Mutating an antibody Fv against arsenate reductase

The target is an arsenate reductase (glutaredoxin) from the Bacteroidota/Chlorobiota group.

Target sequence: MLKIYHNPRCAKSRAGLKYLQDKGLEPEIRLYLKEEFTESELADVLMRMNKAPQEIIRTQEKIYKTNFKGKNFNRDEWIKILIEYPKLIQRPIVVSKHKAIFADPAENMEEIF

Starting heavy and light chains: VH: QVQLQQSGPGLVKPSGTLSLTCAVSGASIDSKYTYSWVRQSPGRGLEWIGGIKDERNTYYSPSLKSRVTMSVDQPKNQFSLHLTSVTAADTAVYYCARNRSVNVYWGQGTLVTVSS VL: DIQLTQSPSSLSVSVGDRVTITCRASQAIDIYLAWYQQKPGKAPKLLLYAASSLKSGVPSRFSGSGSGTDFTLTISSLQPEDFATYYCQHLDKRWFFGGGTKVEIK

This is the structural model for those sequences.
Amino acid sequence: MLKIYHNPRCAKSRAGLKYLQDKGLEPEIRLYLKEEFTESELADVLMRMNKAPQEIIRTQEKIYKTNFKGKNFNRDEWIKILIEYPKLIQRPIVVSKHKAIFADPAENMEEIF
Amino acid sequence: QVQLQQSGPGLVKPSGTLSLTCAVSGASIDSKYTYSWVRQSPGRGLEWIGGIKDERNTYYSPSLKSRVTMSVDQPKNQFSLHLTSVTAADTAVYYCARNRSVNVYWGQGTLVTVSS
Amino acid sequence: DIQLTQSPSSLSVSVGDRVTITCRASQAIDIYLAWYQQKPGKAPKLLLYAASSLKSGVPSRFSGSGSGTDFTLTISSLQPEDFATYYCQHLDKRWFFGGGTKVEIK
């Protein structure tokens, strides 16, 4: 099942969804800012991306700079932080059966296909 | 493709129990989704009855809460609606649905008439 | 508890007309308002979500706008297949529906 973690207010996220739709694909849309990740869900996405939580942080966000920059957290602590502050998560993320990637730029999705 | 197929009697006597079942195909029932019931009568439009994720995560419309029960039969891949003490006001088309946020699959609808 | 108030309750219109339907929420719901189309004997069909995002396969003549409490569905040039009843909807554990707007061909 193809899934996209989507923010409708974000141009990059809209471009990623449009790319999939232009290829005739209909991913499940996950509005992660409205419906929170679970810890297991985010851990699974990170595993499929082969990335540490720090690698998916939007470091330009004020909340990151103010509250988290320069602090040491382990993997589980970072996962809980990203669930509490989902705006920190880079988007869109597209998940296939075995892989997940950032679809920004949208051409990155060729790694899934 | 996920499909929802409704079944159950279309005629129920007053004071009886309305019982409907929704069979899911193309995917297993999974508690990350909500399995919902919505009804519609002429003049009242769409009315949400309730939704169930699992035994611990069940939500009912406040106006129907005292009369409604929902359940999931995981082995049969089905979910069900029971509405007790029915009156003519419960005559409606009943829809089942599976949703997660904006991703919604609907059943075909079942007209249930409450009449002697 | 959230109430969605749609206006108007019905319209008589001609093919080619621009149709505007409004939905007002009793409290702010950000952009999380959906629009459904329903034809007689069929389940509701999702047209738009998140106020203005078109569902895949929905014609571009359908558009939506709004945030907070006030939302609008627009059909830019009505087609014969567009006569139906339209519902706004919000989901927050519970489903909240507007009263519907019946769009009839004149």
């Amino acid at each position: 099942m193809l899934k996209i973690y989507h923010n409708p207010r974000c141009a990059k996220s809209r471009a990623g969804l449009k790319y999939l739709q232009d290829k005739g694909l209909e991913p499940e849309i996950r509005l992660y800012l409205k419906e929170e990740f679970t810890e297991s869900e985010l851990a699974d996405v990170l595993m499929r991306m082969n990335k540490a939580p720090q690698e998916i942080i939007r470091t330009q966000e004020k909340i990151y700079k103010t509250n988290f920059k320069g602090k040491n957290f382990n993997r589980d602590e970072w996962i809980k932080i990203l669930i509490e502050y989902p705006k920190l998560i880079q988007r869109p993320i597209v998940v296939s059966k075995h892989k997940a990637i950032f679809a920004d730029p949208a051409e990155n999705m060729e790694e899934i296909f | 493709q996920v499909q929802l197929q409704q079944s159950g009697p279309g005629l129920v006597k007053p004071s009886g129990t309305l019982s409907l079942t929704c069979a899911v195909s193309g995917a297993s029932i999974d508690s990350k989704y909500t399995y919902s019931w919505v009804r519609q009568s002429p003049g009242r439009g769409l009315e949400w009855i309730g939704g169930i994720k699992d035994e611990r995560n069940t939500y009912y419309s406040p106006s129907l809460k005292s009369r409604v029960t929902m359940s999931v039969d995981q082995p049969k891949n089905q979910f069900s609606l029971h509405l007790t003490s029915v009156t003519a006001a419960d005559t409606a088309v009943y829809y089942c649905a599976r949703n997660r946020s904006v991703n919604v699959y609907w059943g075909q609808g079942t007209l249930v008439t409450v009449s002697s | 508890d959230i109430q969605l108030t749609q206006s108007p309750s019905s319209l008589s219109v001609s093919v080619g007309d621009r149709v505007t339907i409004t939905c007002r929420a009793s409290q702010a719901i950000d952009i999380y308002l959906a629009w459904y189309q329903q034809k007689p004997g069929k389940a509701p069909k999702l047209l738009l979500y998140a106020a203005s995002s078109l569902k895949s396969g929905v014609p571009s003549r359908f558009s939506g706008s709004g945030s907070g409490t006030d939302f609008t569905l627009t059909i830019s040039s009505l087609q014969p297949e567009d006569f139906a009843t339209y519902y706004c909807q919000h989901l927050d554990k519970r489903w909240f529906f507007g009263g519907g707007t019946k769009v009839e061909i004149k």

Residues are numbered sequentially along each chain, not by an antibody scheme. All structures and binding effects here, however believable, are computed rather than measured.

In the starting design, the heavy chain lies against a target strand. Heavy Y33 hydrogen-bonds to target E28, heavy N103 to the backbone of target I29, and heavy V102 rests on I29. Heavy R100 forms salt bridges with target E28 and E41 but sits near the positive K3 and R30, and heavy K32 is also close to K3. The light chain mostly meets target loops: light D30 and I31 contact R9, light A50 touches P8, and light Y32 and D92 engage K34. Each design is compared with the template, the best design up to that point.

1. What does heavy Y33->N do in CDR-H1? Result: The design ranks lower. The tyrosine hydrogen-bonds to target E28, and with asparagine the complex cannot be modelled reliably. Asparagine can donate hydrogen bonds too, but it may be too short to make this one.

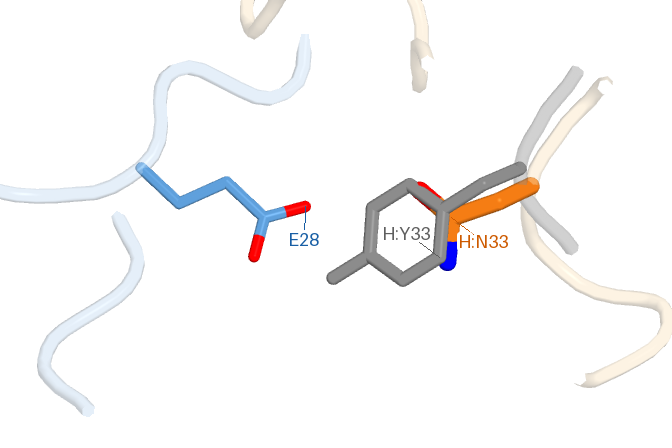
Heavy Y33->N beside target E28, with the old side chain gray, the new one orange and the target's residues blue. Only one of the repeated predictions is pictured each time, with dashes for its possible hydrogen bonds; the text follows the consensus of the predictions, so the two can differ.

2. How do heavy S101->N and heavy N103->Q fare together in CDR-H3? Result: The pair underperforms in silico. Heavy S101 only grazes target L31 and E35, while heavy N103 nestles against E28 and I29 and bonds to the I29 backbone. The mutant's placement is uncertain. A longer amide could spoil that backbone bond, but either mutation may be responsible.

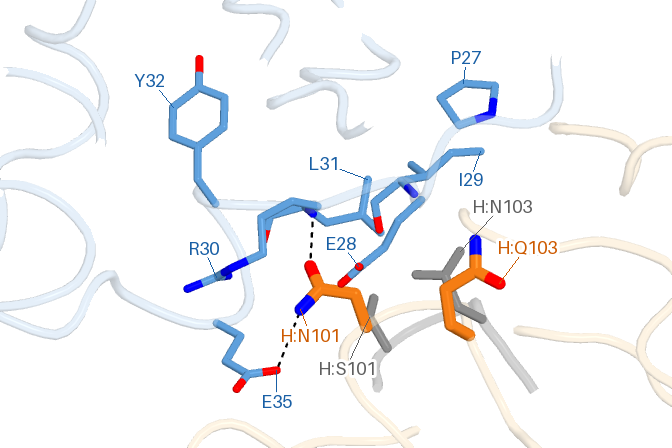
Heavy S101->N and N103->Q with the target stretch from P27 to Y32, plus E35.

3. What about heavy R100->K with light I31->V? Result: The calculation strongly disfavors them. Heavy R100 pairs with target E28 and E41, and light I31 leans on target R9. No dependable binding arrangement emerges afterward. Lysine keeps the charge but lacks arginine's broad hydrogen-bonding group, and valine is shorter than isoleucine; this design cannot separate those effects.

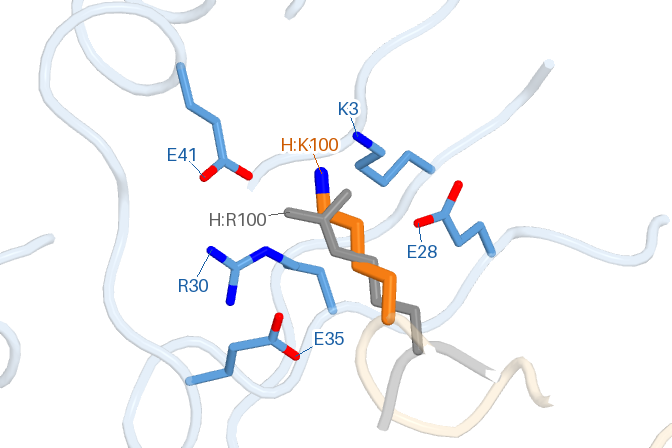
Heavy R100->K among target K3, E28, R30, E35 and E41.

4. What happens with heavy Y33->E and light Y32->Q? Result: This design ranks far lower. The tyrosines contact target E28 and K34 respectively, and without them the model gives no trustworthy complex. Both aromatic surfaces are gone, and the new glutamate would face a like charge in E28, either of which could contribute.

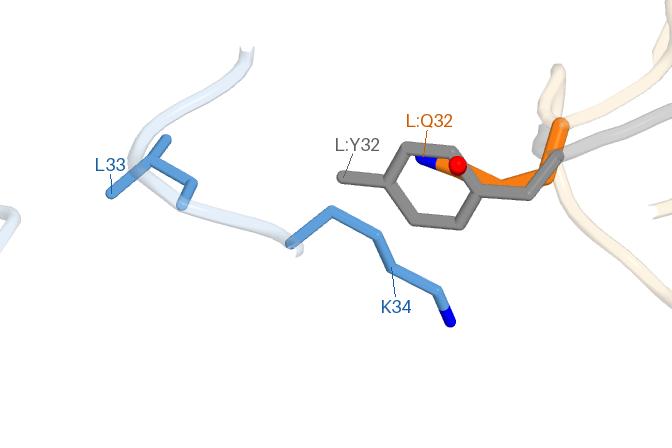
Light Y32->Q near target L33 and K34.

5. How does light Y32->W combine with light S56->N? Result: The design outperforms the template in silico. In CDR-L1, tryptophan keeps the contact with target K34 and extends it to L33, as suits a larger ring beside nonpolar carbon. In CDR-L2, serine hardly reaches target Q21 and E26, whereas asparagine rests against both and hydrogen-bonds to E26. Either mutation may supply the gain, and both enter the template.

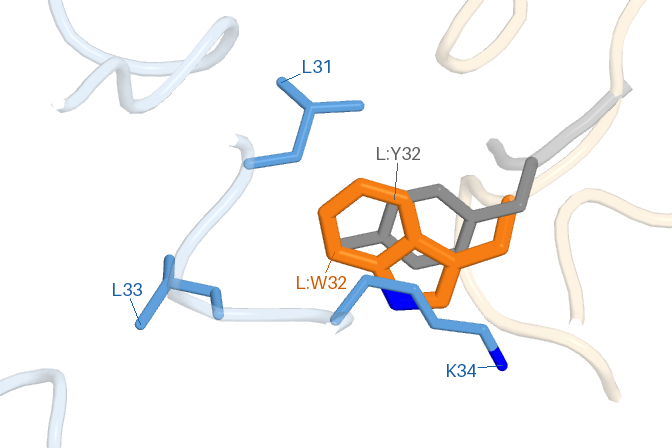
Light Y32->W with target L31, L33 and K34.

6. What does light I31->V do by itself? Result: It ranks lower. Valine still touches target R9, and heavy S101 gains a bond to the backbone of target L31. However, light N56 loses its close fit to target E26, and light D92 its fit to K34. The smaller side chain may let the Fv settle differently, though the local contact does not explain the drop.

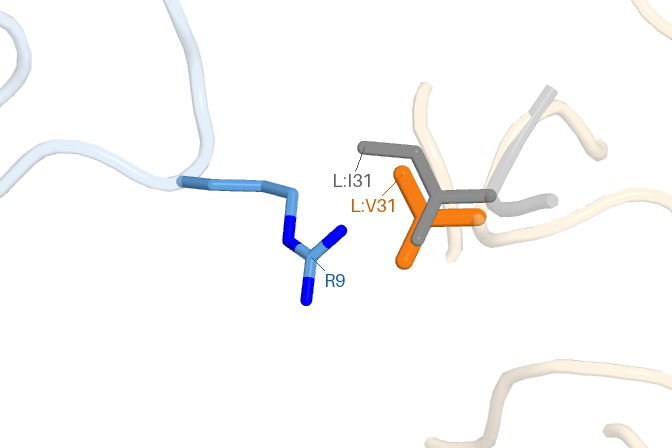
Light I31->V next to target R9.

7. What follows from light D30->V in CDR-L1? Result: The design underperforms badly in silico. Aspartate forms a salt bridge with target R9, and with valine the Fv has no well-defined position on the target. A nonpolar, branched side chain probably suits this spot beside a positive charge poorly.

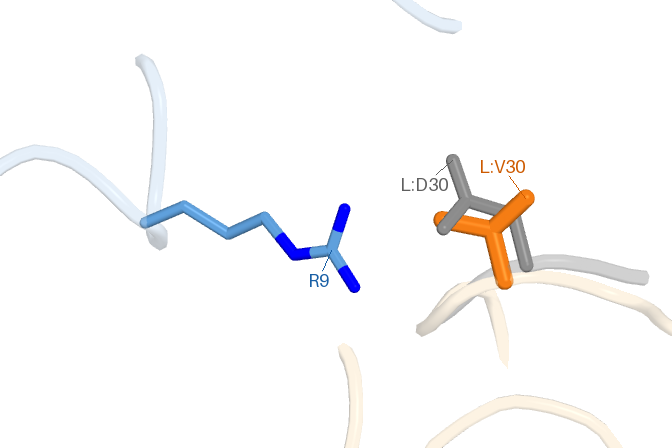
Light D30->V next to target R9.

8. And light L91->D in CDR-L3? Result: This one ranks far higher. Leucine holds target K34 through a backbone hydrogen bond, and aspartate keeps that bond while adding a salt bridge to the same lysine. The charge pairing is the likely source of the gain. Heavy Y33 also engages target E28, although heavy K53 and R100 lose salt bridges to target glutamates. The mutation is carried forward.

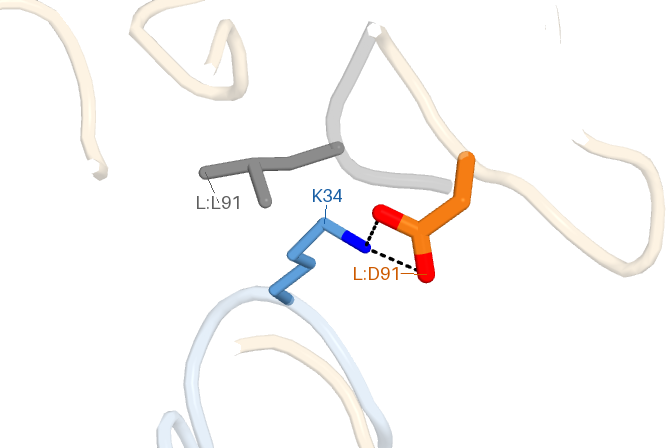
Light L91->D beside target K34.

9. How does light N56->T compare? Result: The calculation disfavors it. Asparagine lies against target Q21 and E26 and bonds to E26. Threonine still touches E26 but hydrogen-bonds to Q21 instead of resting on it. Its short, branched shape may cover the pair less well, and a regained salt bridge from heavy R100 to target E41 does not compensate.

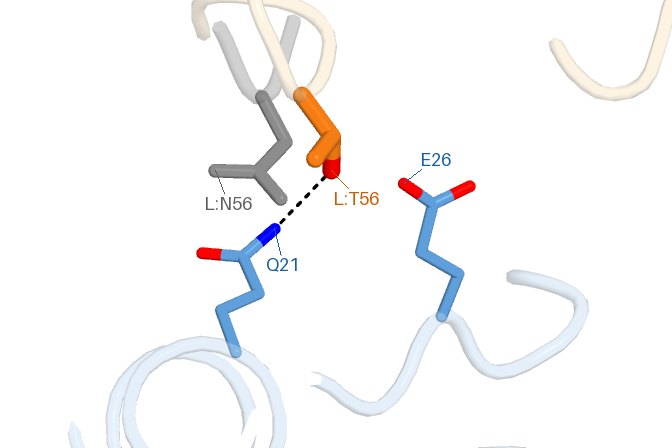
Light N56->T with target Q21 and E26.

10. What comes of heavy Y33->K? Result: It underperforms the template in silico. Tyrosine both lies against target E28 and hydrogen-bonds to it. Lysine could in principle pair with that glutamate, yet it makes no lasting target contact, and heavy R100 takes up E28 instead. A rigid ring seems to position a donor here better than a flexible chain does.

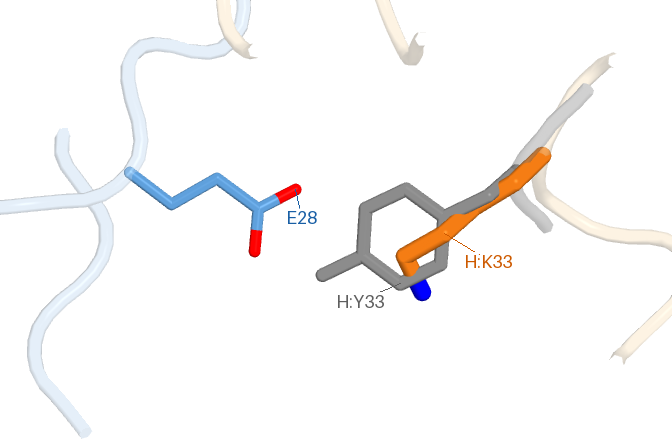
Heavy Y33->K near target E28.

11. What about heavy Y33->F together with light D91->G? Result: The pair ranks much lower. Phenylalanine lacks the hydroxyl that bonds to target E28 and no longer holds the target consistently. Glycine retains the backbone bond to target K34 but cannot form the salt bridge. Light W32 also loses a contact with target L31. Both mutations remove a polar interaction, so the blame cannot be divided.

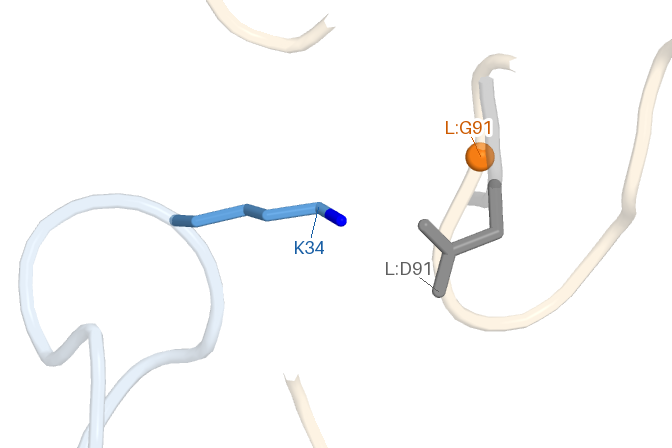
Light D91->G beside target K34.

12. What does light S53->G do in CDR-L2? Result: It is heavily disfavored by the calculation. Serine only brushes target P8, and glycine makes no persistent contact, too small a difference to explain the result. Farther away, light D91 loses its salt bridge to target K34, and heavy Y33 its close fit to E28. Glycine may loosen the loop and shift the interface.

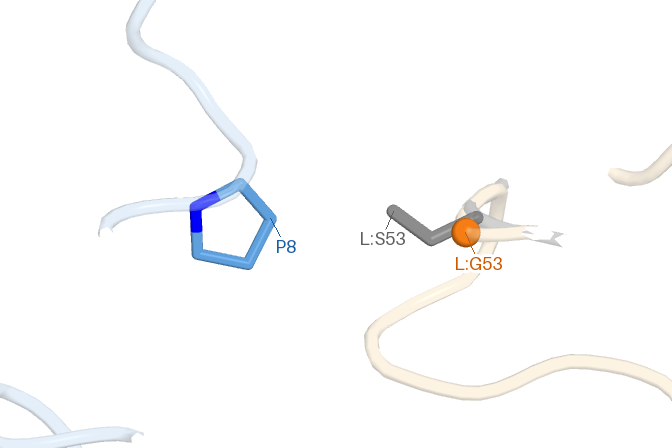
Light S53->G near target P8.

13. How does heavy K32->Y fare in CDR-H1? Result: The design ranks higher. Lysine sits near the like charge of target K3, whereas tyrosine settles against target M1 and E28. Trading repulsion for surface contact plausibly explains the improvement. Heavy N103 also gains a hydrogen bond to E28, and heavy R100 is no longer close to K3. This becomes the template.

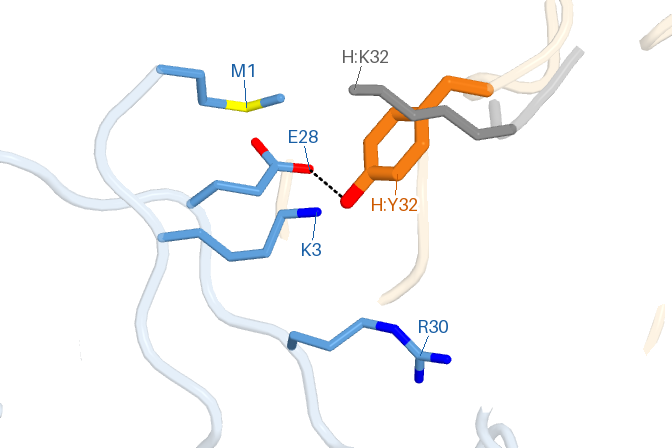
Heavy K32->Y among target M1, K3, E28 and R30.

14. What happens with light N56->L? Result: The ranking is essentially unchanged. Leucine gives up the hydrogen bond to target E26 but still lies against both Q21 and E26. Since leucine and asparagine have similar shapes, and threonine does less well, reach and fit appear to matter more than hydrogen bonding. The template keeps asparagine.

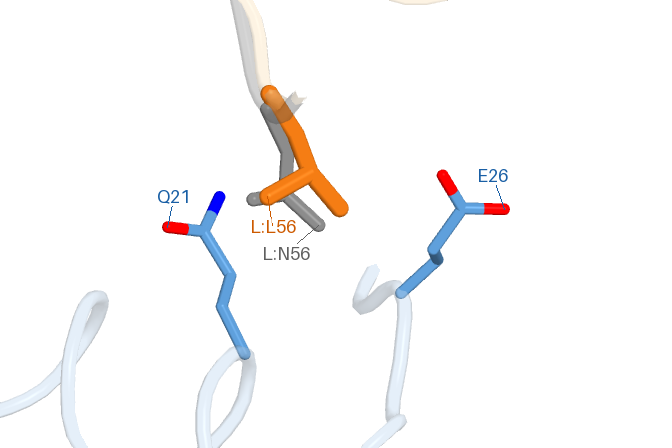
Light N56->L with target Q21 and E26.

15. What do heavy R100->D and heavy V102->I do together? Result: They underperform by a wide margin in silico. Arginine, though near target R30, by now forms a salt bridge with target E35. Aspartate loses it and faces the like charge of E28. Isoleucine keeps valine's contact with target I29 and adds L31. Hydrogen bonds from heavy N103 to E28 and light D91 to K34 also disappear. Charge reversal is the likelier cause, but it is not tested alone.

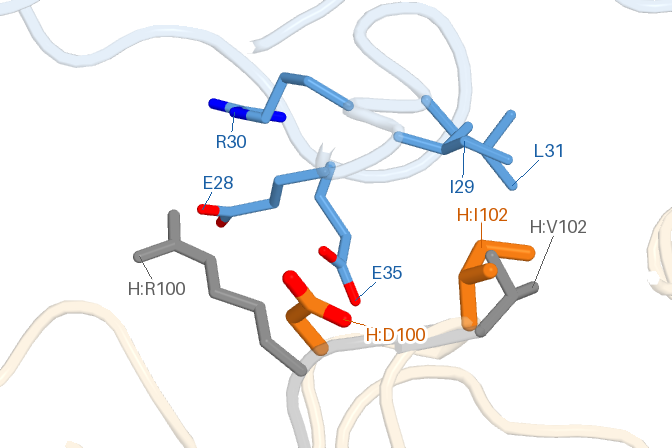
Heavy R100->D and V102->I with target E28, I29, R30, L31 and E35.

16. How does light D30->E compare? Result: It ranks about level with the template, which keeps aspartate. Glutamate preserves the charge but does not hold the salt bridge to target R9 or any other stable contact. That bridge therefore seems dispensable, and valine's poor showing may reflect its shape or the loss of a charged, polar group.

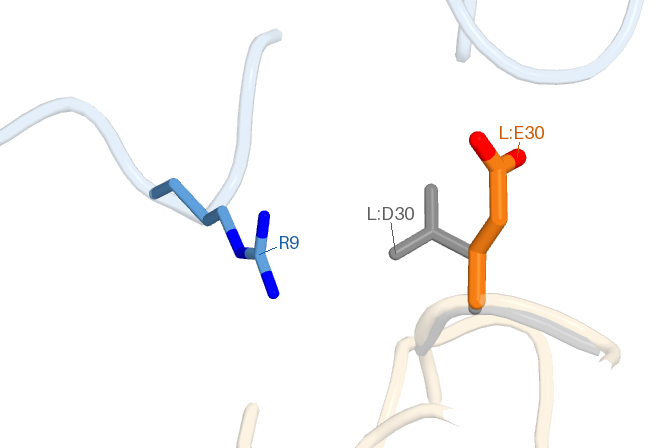
Light D30->E near target R9.

17. What follows from light Y49->K in the framework? Result: The calculation disfavors it sharply. Tyrosine, which starts out against target I29, rests on L31 in this template. With lysine, the predicted complex becomes unreliable. A charged side chain is probably a poor substitute for a ring on this hydrophobic patch.

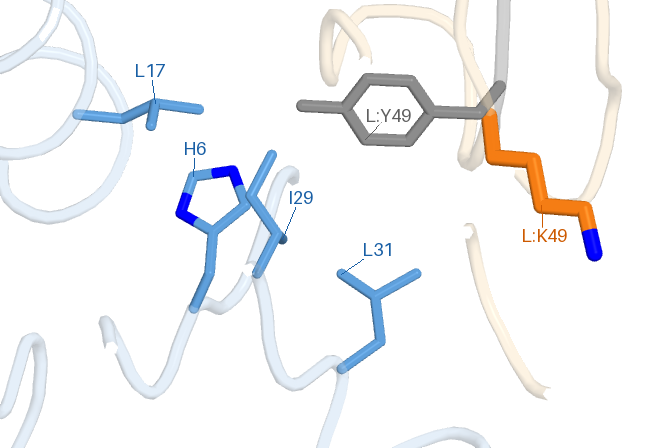
Light Y49->K among target H6, L17, I29 and L31.

The best design overall is design 13, which carries heavy K32->Y and light Y32->W, S56->N and L91->D. It ranks far above the start, and its interface is predicted with confidence.

Final heavy and light chains: VH: QVQLQQSGPGLVKPSGTLSLTCAVSGASIDSYYTYSWVRQSPGRGLEWIGGIKDERNTYYSPSLKSRVTMSVDQPKNQFSLHLTSVTAADTAVYYCARNRSVNVYWGQGTLVTVSS VL: DIQLTQSPSSLSVSVGDRVTITCRASQAIDIWLAWYQQKPGKAPKLLLYAASSLKNGVPSRFSGSGSGTDFTLTISSLQPEDFATYYCQHDDKRWFFGGGTKVEIK

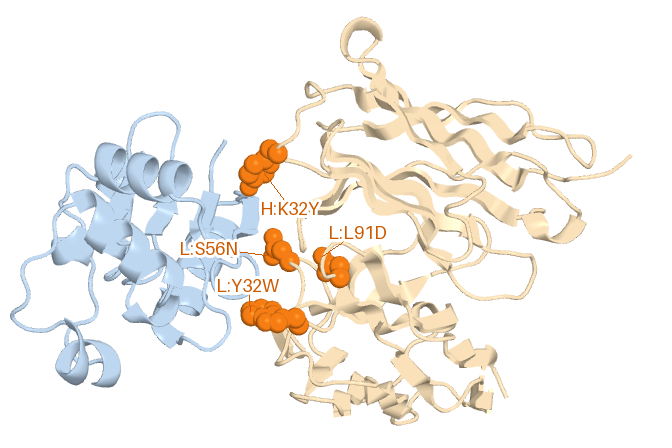
The whole final complex, with the target pale blue, the binder pale orange and the side chains that differ from the start as orange spheres.

What does this target want from a binder? The predictions favor an interface built around target K34 and the E28 to L31 stretch. At K34, they favor aspartate at light 91, with a large aromatic at light 32 that also covers L31 and L33. Around E28, they favor tyrosines at heavy 32 and 33, the latter donating a hydrogen bond. Heavy R100 pairs with a target glutamate and heavy N103 bonds to the I29 backbone, though both are changed only alongside other mutations. Heavy V102 and light Y49 cover the hydrophobic I29 and L31.

Toward the edges, the predictions favor either acidic residue at light 30, isoleucine at light 31, serine over glycine at light 53, and asparagine or leucine at light 56. They argue against lysine near target K3 or on the hydrophobic patch, valine near target R9 and, less certainly, acidic side chains facing target E28.